# Shaping a minibinder against an IS200-like transposase

The surface this binder covers is a stretch of beta sheet bearing aromatic and aliphatic side chains, bordered by a lysine-bearing helix and loops with exposed tryptophans. It belongs to a transposase IS200-like domain-containing protein from Bacteroidota, and the 69-residue minibinder lays two helices across it.

Target sequence: MEKIFKERRISQMSLQEVYFWTSTVKDWKLLLKQDKYKEYIIDVMKRQVEKQLITIYCFVIMPNHLHIIWKLNKLNGKEKPHASFNKETAHYFVKDMKKKHPKVLDHFIEKSKERDFRIWQRDPMAILMDSKKKVEQKIDYIHNNPLGAKWNLAKSPEEYQWSSAGFYLAGEKRYSFITDYREYFG

Starting binder: MTKKEKQFLKVLKTGSKQMEENKKKLKELIEKLKKTDSKEEKKEIVKEILLVFANIDNIAQMVKFASLD

Computed backbone of the complex, before any changes:
């Protein structure tokens, strides 16, 4: 029996509040360098917004981690949406790696006898966004994350396809599921 | 403790664990670099070391964000 995702430990996040949220790949692996895995994340974001489980204001998908500014709107059954998010994305990753990259999947084995896999580190960081100024500072940080000497994934924030920067800086419609943070913060 | 203080302590505890993981990885990469003669392999090890410092910078930034909130 396989377990794709371990129980999450982020229970301090309250529904209807806005959080800056960070989830990191196990052992800092650059799993998300592959565009298909970033596409799986985008698909899960889109579906959870469509189900009204979350509202997403800002995001970036980096090769070994992601940042999201979001509001958790309601439970997905008995589960909080951020736990559902990590579980659903991990499911797609493990399914693809079993078919296409079994040696890469071996790096994510948690209990070899039970064949449990863990994609995301246990304790995602969540930081309450309780003012417009705080959220604007974090949005700037998120959109600039791909730049600079250590990542050098883009020369400007809006040129990095895998973030909300294009929505805010260039009026791009690529990610229709993004809600402008000013709808919440004024 | 307030909600914000509990949040900071949890971010700090997680960040401490992540820092220890990256320090361990850095130590391993330094030893690997010392034993490697190939110029091309050295370049790849250096890239991995720089990513460790990128992880460390991110951890520090998350702790800072939790303390300023």
């Amino acid at each position: 029996m396989e377990k794709i995702f371990k129980e999450r430990r982020i229970s301090q996040m309250s529904l209807q509040e806005v959080y800056f949220w960070t989830s990191t790949v196990k052992d800092w692996k650059l799993l998300l360098k592959q565009d298909k895995y970033k596409e799986y994340i985008i698909d899960v974001m889109k579906r959870q917004v469509e189900k009204q489980l979350i509202t997403i204001y800002c995001f970036v998908i980096m090769p070994n981690h992601l940042h999201i500014i979001w509001k958790l709107n309601k439970l997905n059954g008995k589960e909080k949406p951020h736990a559902s998010f990590n579980k659903e994305t991990a499911h797609y990753f493990v399914k693809d790696m079993k078919k296409k990259h079994p040696k890469v999947l071996d790096h994510f084995i948690e209990k070899s006898k039970e064949r449990d896999f863990r994609i995301w580190q246990r304790d995602p960081m969540a930081i309450l966004m309780d003012s417009k100024k705080k959220v604007e500072q974090k949005i700037d940080y998120i959109h600039n994350n791909p730049l600079g000497a250590k990542w050098n994934l883009a020369k400007s924030p809006e040129e990095y396809q895998w973030s909300s920067a294009g929505f805010y800086l260039a009026g791009e419609k690529r990610y229709s599921f993004i809600t402008d943070y000013r709808e919440y913060f004024g | 403790m307030t909600k914000k203080e509990k949040q900071f302590l949890k971010v700090l505890k997680t960040g401490s664990k992540q820092m220890e993981e990256n320090k361990k990885k850095l130590k391993e990469l330094i030893e690997k670099l010392k034993k490697t003669d190939s110029k091309e392999e050295k370049k790849e090890i250096v890239k991995e070391i720089l990513l460790v410092f990128a992880n460390i910078d991110n951890i520090a930034q998350m702790v800072k964000f939790a303390s300023l909130d």

Every structure and every shift in binding here comes from computation, not experiment. Each round makes several mutations in the baseline, the best binder so far.

## Round 1: arginine in place of Lys10, glutamate in place of Leu68

Lys10 only grazes target Ile10 and Gln12, and Leu68 hardly reaches target Lys134. What comes of changing both?

The pair is predicted to be strongly beneficial and becomes the baseline. Arg10 lies against the same two residues and hydrogen-bonds to the Ile10 backbone, while Glu68 forms a salt bridge with target Lys138. Either new polar link could account for the gain.

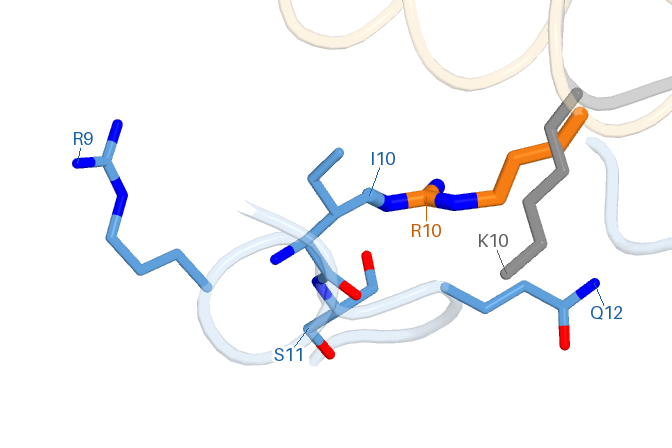
Arginine in place of Lys10 beside target Ile10 and Gln12, with the old side chain gray, the new one orange and target residues blue. Dashes in these pictures mark polar contacts in a single prediction; the text goes by what most predictions agree on, which may be fewer bonds.

## Round 2: methionine in place of Ile59, arginine in place of Glu68

Ile59 rests on target Trp28, and Glu68 pairs with target Lys138. How do a more flexible side chain and a reversed charge fare?

They are predicted to be strongly deleterious, leaving no reliable bound structure. Arginine may repel Lys138, though methionine could also fit poorly.

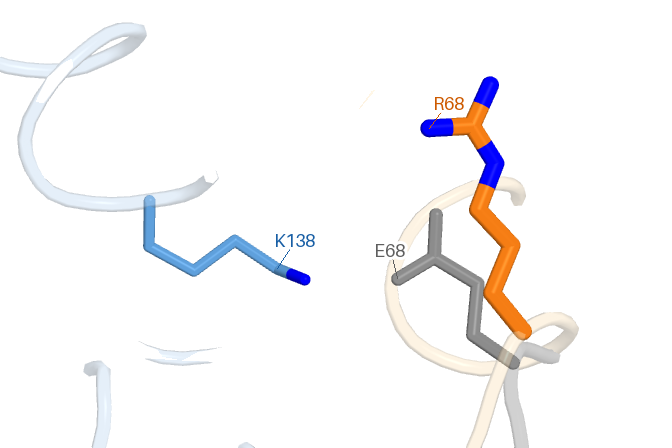
Arginine in place of Glu68, with target Lys138.

## Round 3: isoleucine in place of Gln7, methionine of Leu51, glycine of Ala54, threonine of Asp57

Gln7 hydrogen-bonds to the backbone of target Leu128. Leu51 and Ala54 together cover target Leu30, Lys150 and Trp151, and Asp57 pairs with that lysine. What happens when all four change?

The set is predicted to be deleterious. Met51 still meets Trp151, but Ile7 cannot make the hydrogen bond, Gly54 scarcely reaches Lys150, and Thr57 loses the salt bridge. Glycine may also loosen the helix.

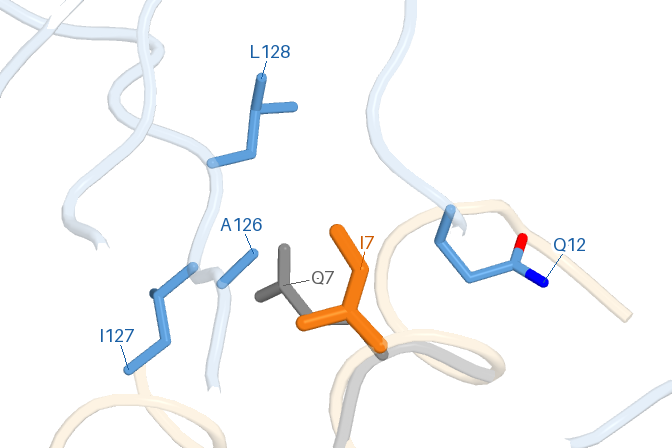
Isoleucine in place of Gln7, with target Ala126, Ile127 and Leu128.

## Round 4: glutamate in place of Lys4, isoleucine in place of Phe53

Lys4 pairs with target Asp130 while lying near target Lys134, and Phe53 brushes target Lys150. Does replacing them matter?

The change is predicted to be neutral, so the baseline stands. Glu4 sits near the like-charged Asp130, and Ile53 makes no lasting contact. With both an acid and a base nearby, position 4 may have little preference for either charge.

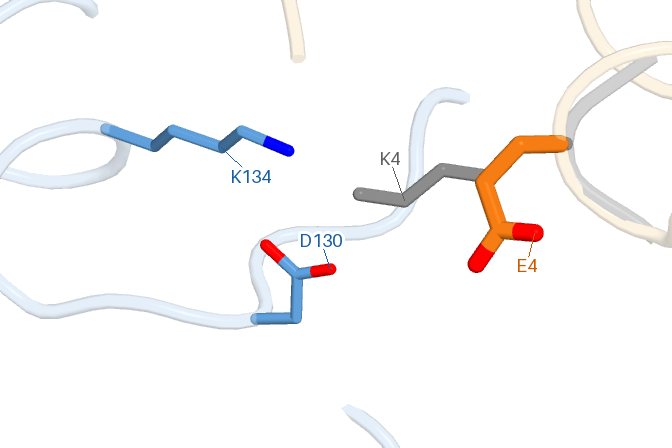
Glutamate in place of Lys4, with target Asp130 and Lys134.

## Round 5: lysine in place of Glu21, alanine of Leu51, phenylalanine of Met62, tyrosine of Phe65

Glu21 hydrogen-bonds to target Trp28, Leu51 touches target Leu30 and Trp151, and Met62 and Phe65 share target Phe20 and Tyr141. How does the interface respond?

This combination is predicted to be strongly deleterious, and the binder cannot be placed with confidence. Crowding at 62 and 65 is one possible cause, lost packing at 51 another.

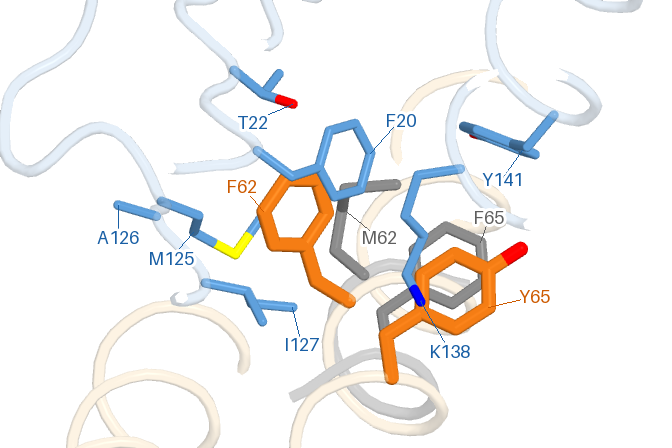
Phenylalanine in place of Met62 and tyrosine in place of Phe65, with target Phe20, Met125 and Tyr141.

## Round 6: isoleucine in place of Glu21, arginine of Leu51, lysine of both Ile59 and Glu68

Glu21 and Ile59 contact target Trp28, Leu51 meets target Leu30 and Trp151, and Glu68 pairs with target Lys138. What does added positive charge do?

The set is predicted to be strongly deleterious, with no dependable complex. It plausibly puts charges against nonpolar surfaces and turns attraction to Lys138 into repulsion.

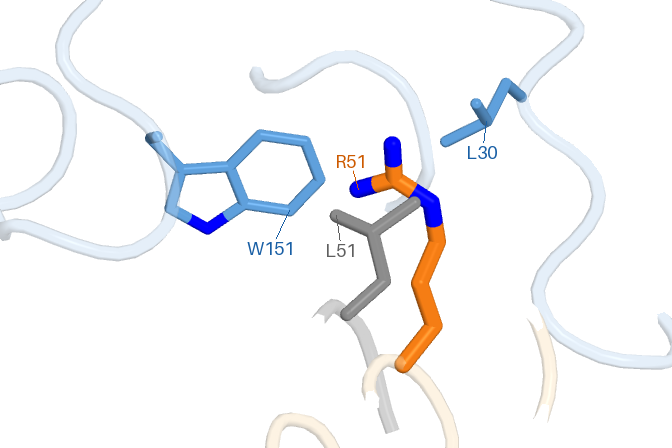
Arginine in place of Leu51, with target Leu30 and Trp151.

## Round 7: glutamine in place of Arg10, tryptophan in place of Ala54

Arg10 bonds to the backbone of target Ile10, and Ala54 nestles against target Lys150 and Trp151. What if one shrinks and the other grows?

Together they are predicted to be strongly deleterious. Gln10 touches target Ser11 without the backbone bond, and Trp54 keeps Lys150 but loses Trp151, perhaps because its ring is too large for alanine's niche.

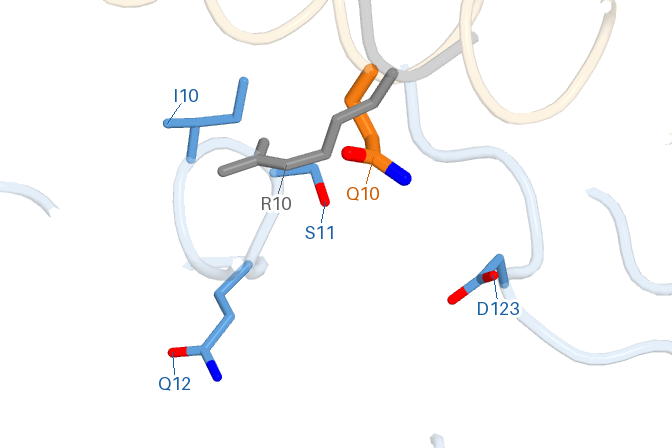
Glutamine in place of Arg10, with target Ile10, Ser11 and Gln12.

## Round 8: glutamate in place of Val11, tyrosine of Ala54, alanine of Met62, arginine of Glu68

Val11 and Met62 both touch target Met125, Ala54 meets target Lys150 and Trp151, and Glu68 pairs with target Lys138. What follows from altering all three patches?

The mutations are predicted to be strongly deleterious, and no trustworthy arrangement emerges. Lost hydrophobic cover over the sheet and repulsion at 68 are both plausible causes.

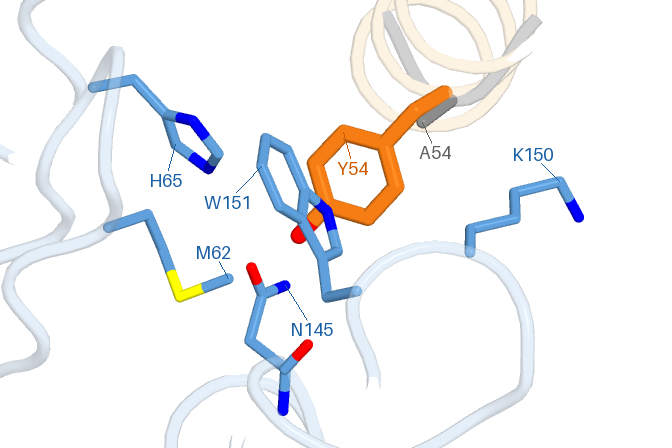
Tyrosine in place of Ala54, laid onto the earlier design's pose, with target His65, Asn145, Lys150 and Trp151.

## Round 9: tyrosine in place of Asp57, aspartate in place of Phe65

Asp57 pairs with target Lys150, while Phe65 lies among target Phe20, Lys138 and Tyr141. Can an acid and a ring trade places?

The exchange is predicted to be strongly deleterious and leaves the binder's position uncertain. It probably sacrifices a salt bridge while pushing a charge into an aromatic patch.

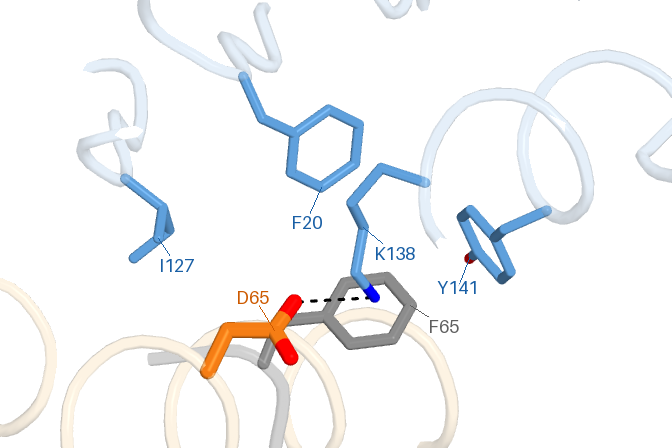
Aspartate in place of Phe65, with target Phe20, Lys138 and Tyr141.

## Round 10: glutamate in place of both Gln7 and Gln18, phenylalanine of Asp57, methionine of Phe65

The glutamines hydrogen-bond to target Leu128 and Gln121, respectively. Asp57 pairs with target Lys150, and Phe65 meets target Phe20 and Tyr141. How do their replacements compare?

As a group they are predicted to be strongly deleterious. Glu7 keeps its hydrogen bond and Met65 retains phenylalanine's partners, but Glu18 loses Gln121 and Phe57 merely leans on Lys150. Those missing polar links may contribute.

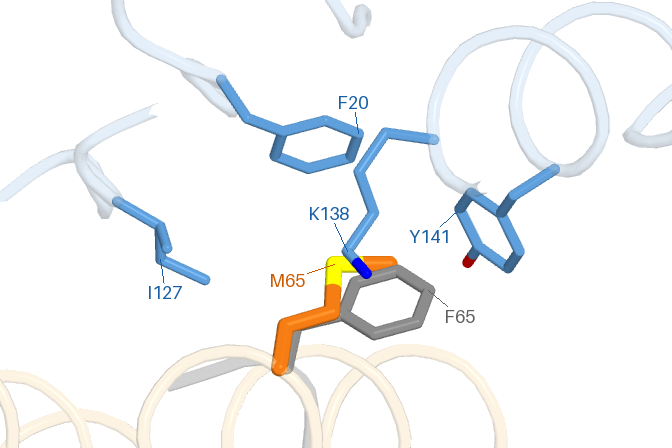
Methionine in place of Phe65, with target Phe20, Ile127, Lys138 and Tyr141.

## Round 11: leucine in place of Gln7, phenylalanine in place of Val11

Gln7 lies along target Ala126 and Ile127 and bonds to the Leu128 backbone, while Val11 touches target Met125. Does this strand suit more hydrophobic partners?

The pair is predicted to be deleterious. Phe11 keeps Met125, but Leu7 leaves the strand, and the binder's Lys3 and Lys4 lose their salt bridges. As in round 3, the target backbone seems to need a polar partner.

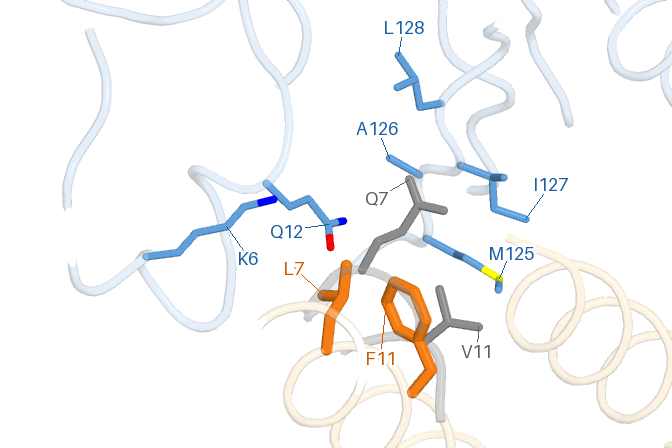
Leucine in place of Gln7 and phenylalanine in place of Val11, with target Met125 through Leu128.

## Round 12: arginine in place of Lys3, lysine of Gln18, aspartate of Asn58, isoleucine of Met62

Lys3 pairs with target Glu17, Gln18 bonds to target Gln121, and Asn58 to target Tyr141. Met62 covers target Phe20, His67, Met125 and Tyr141. What is the net effect?

The set is predicted to be beneficial and is carried forward. Arg3, Lys18 and Asp58 keep those links and add, respectively, a hydrogen bond to target Tyr19, packing against Met125 and a hydrogen bond to His67. Ile62 sits on target Thr22 and Met125. The added hydrogen bonds may underlie the gain.

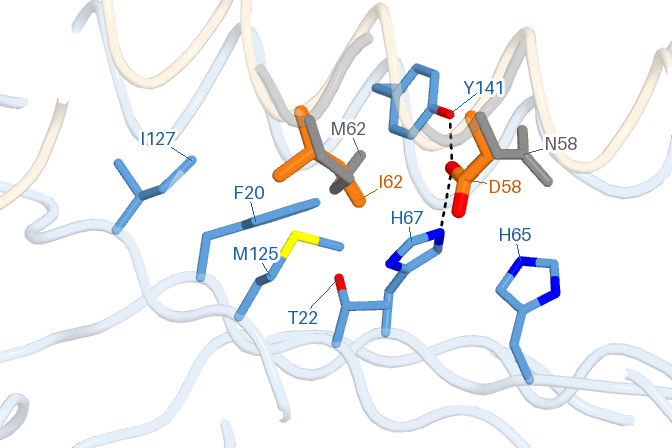
Isoleucine in place of Met62 and aspartate in place of Asn58, with target Thr22, His67, Met125 and Tyr141.

## Round 13: glutamate in place of Arg3, glutamine in place of Lys18

Arg3 engages target Glu17 and Tyr19, and Lys18 meets target Trp28, Gln121 and Met125. How much depends on them?

Their replacement is predicted to be neutral and is not kept. Glu3 has no stable partner, while Gln18 retains Trp28 and Gln121. This suggests that the previous gain owes more to Asp58, Ile62 or both.

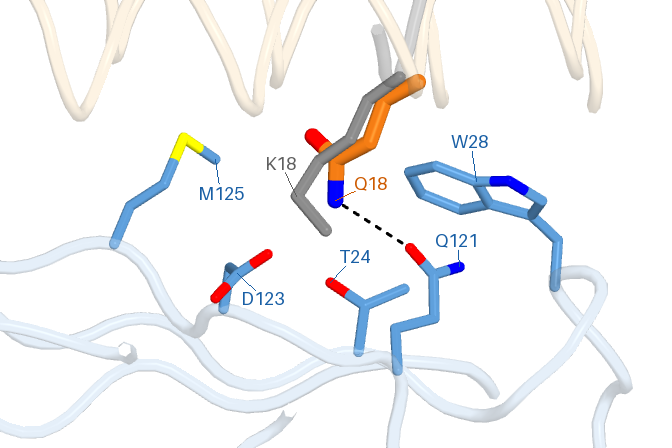
Glutamine in place of Lys18, with target Trp28, Gln121 and Met125.

## Round 14: valine in place of Leu51, glutamine in place of Phe53

Leu51 touches target Leu30 and Trp151, while Phe53 only skims target Lys150. What does trimming hydrophobic bulk do?

It is predicted to be beneficial, and both mutations join the baseline. Val51 keeps only Trp151, while Gln53 and the binder's Leu50 now rest against Lys150. The helix may settle better against this loop, though neither mutation is tested alone.

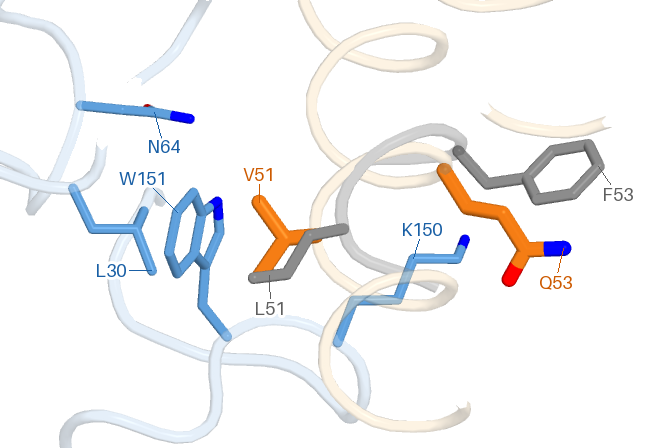
Valine in place of Leu51 and glutamine in place of Phe53, with target Leu30, Lys150 and Trp151.

## Round 15: tryptophan in place of Lys18, methionine of both Glu21 and Gln61, valine of Asn55

Lys18, Glu21 and Asn55 surround target Trp28, and Gln61 touches target Tyr141. What if all four turn hydrophobic?

The result is predicted to be neutral, leaving the baseline unchanged. Those contacts persist and Trp18 also reaches target Thr24, but hydrogen bonds to target Gln121 and Asn64 disappear. Extra packing may offset their loss.

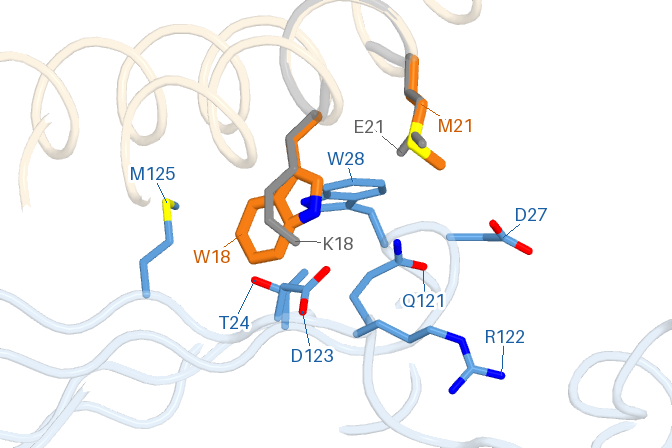
Tryptophan in place of Lys18 and methionine in place of Glu21, with target Thr24, Trp28 and Gln121.

## Round 16: histidine in place of both Arg3 and Ile62, tyrosine of both Val51 and Ala54

Arg3 engages target Glu17 and Tyr19, Val51 and Ala54 share target Trp151, and Ile62 covers target Phe20, Thr22 and Met125. How do rings fare here?

They are predicted to be deleterious, although Tyr54 hydrogen-bonds to target His65 and Asn145, and His62 to Thr22. His3 loses its partners, and the binder's Asp58 loses target His67. The new bonds may not repay the cost of burying polar rings.

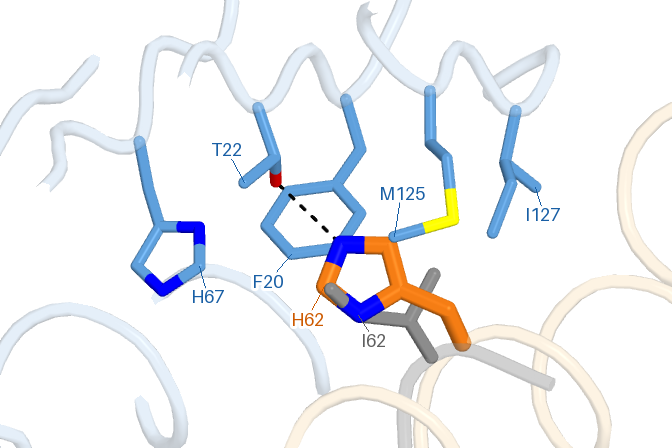
Histidine in place of Ile62, with target Phe20, Thr22, His67 and Met125.

## Round 17: serine in place of Glu21, alanine in place of Asp69

Glu21 leans on target Trp28, and Asp69 bonds through its backbone to target Lys134. Are these acids needed?

Removing them is predicted to be neutral, and the baseline stays. Both contacts survive, presumably because neither requires a carboxylate side chain.

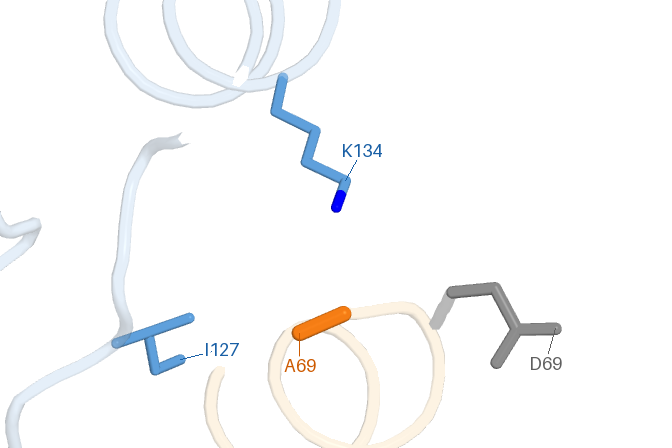
Alanine in place of Asp69, with target Ile127 and Lys134.

## What this target wants from a binder

The best design carries the mutations of rounds 1, 12 and 14. Its interface is modelled with confidence, and it is predicted to be far better than the start.

Final binder: MTRKEKQFLRVLKTGSKKMEENKKKLKELIEKLKKTDSKEEKKEIVKEILVVQANIDDIAQIVKFASED

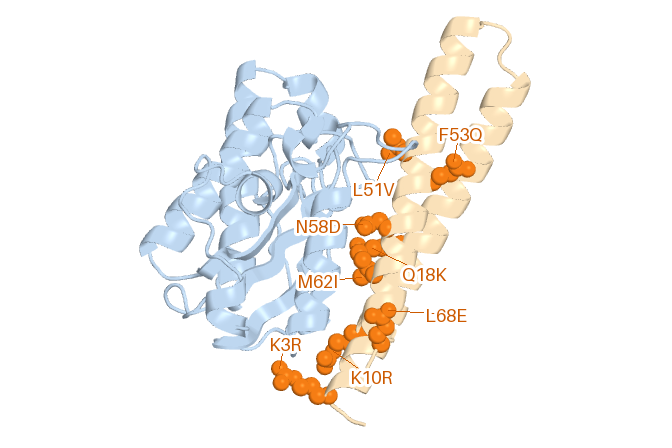
The final complex, with the target pale blue, the binder pale orange and side chains that differ from the start as orange spheres.

The predictions favor a hydrophobic center, with the binder's Ile62 and Phe65 covering target Phe20, Met125 and Tyr141, and compact Val51 and Ala54 beside target Trp151. Around it they favor matched polar partners: Gln7 and Arg10 toward the target's backbone, Asp58 for target His67 and Tyr141, and acids at 57 and 68 for target Lys150 and Lys138. Binder positions 3, 4, 18, 21 and 69 appear more forgiving.

They disfavor positive charge at 68, charge at 51, 59 or 65, hydrophobic residues at 7, loss of the acid at 57, and rings at 54 or 62. Because every round combines mutations, each of these preferences remains an inference.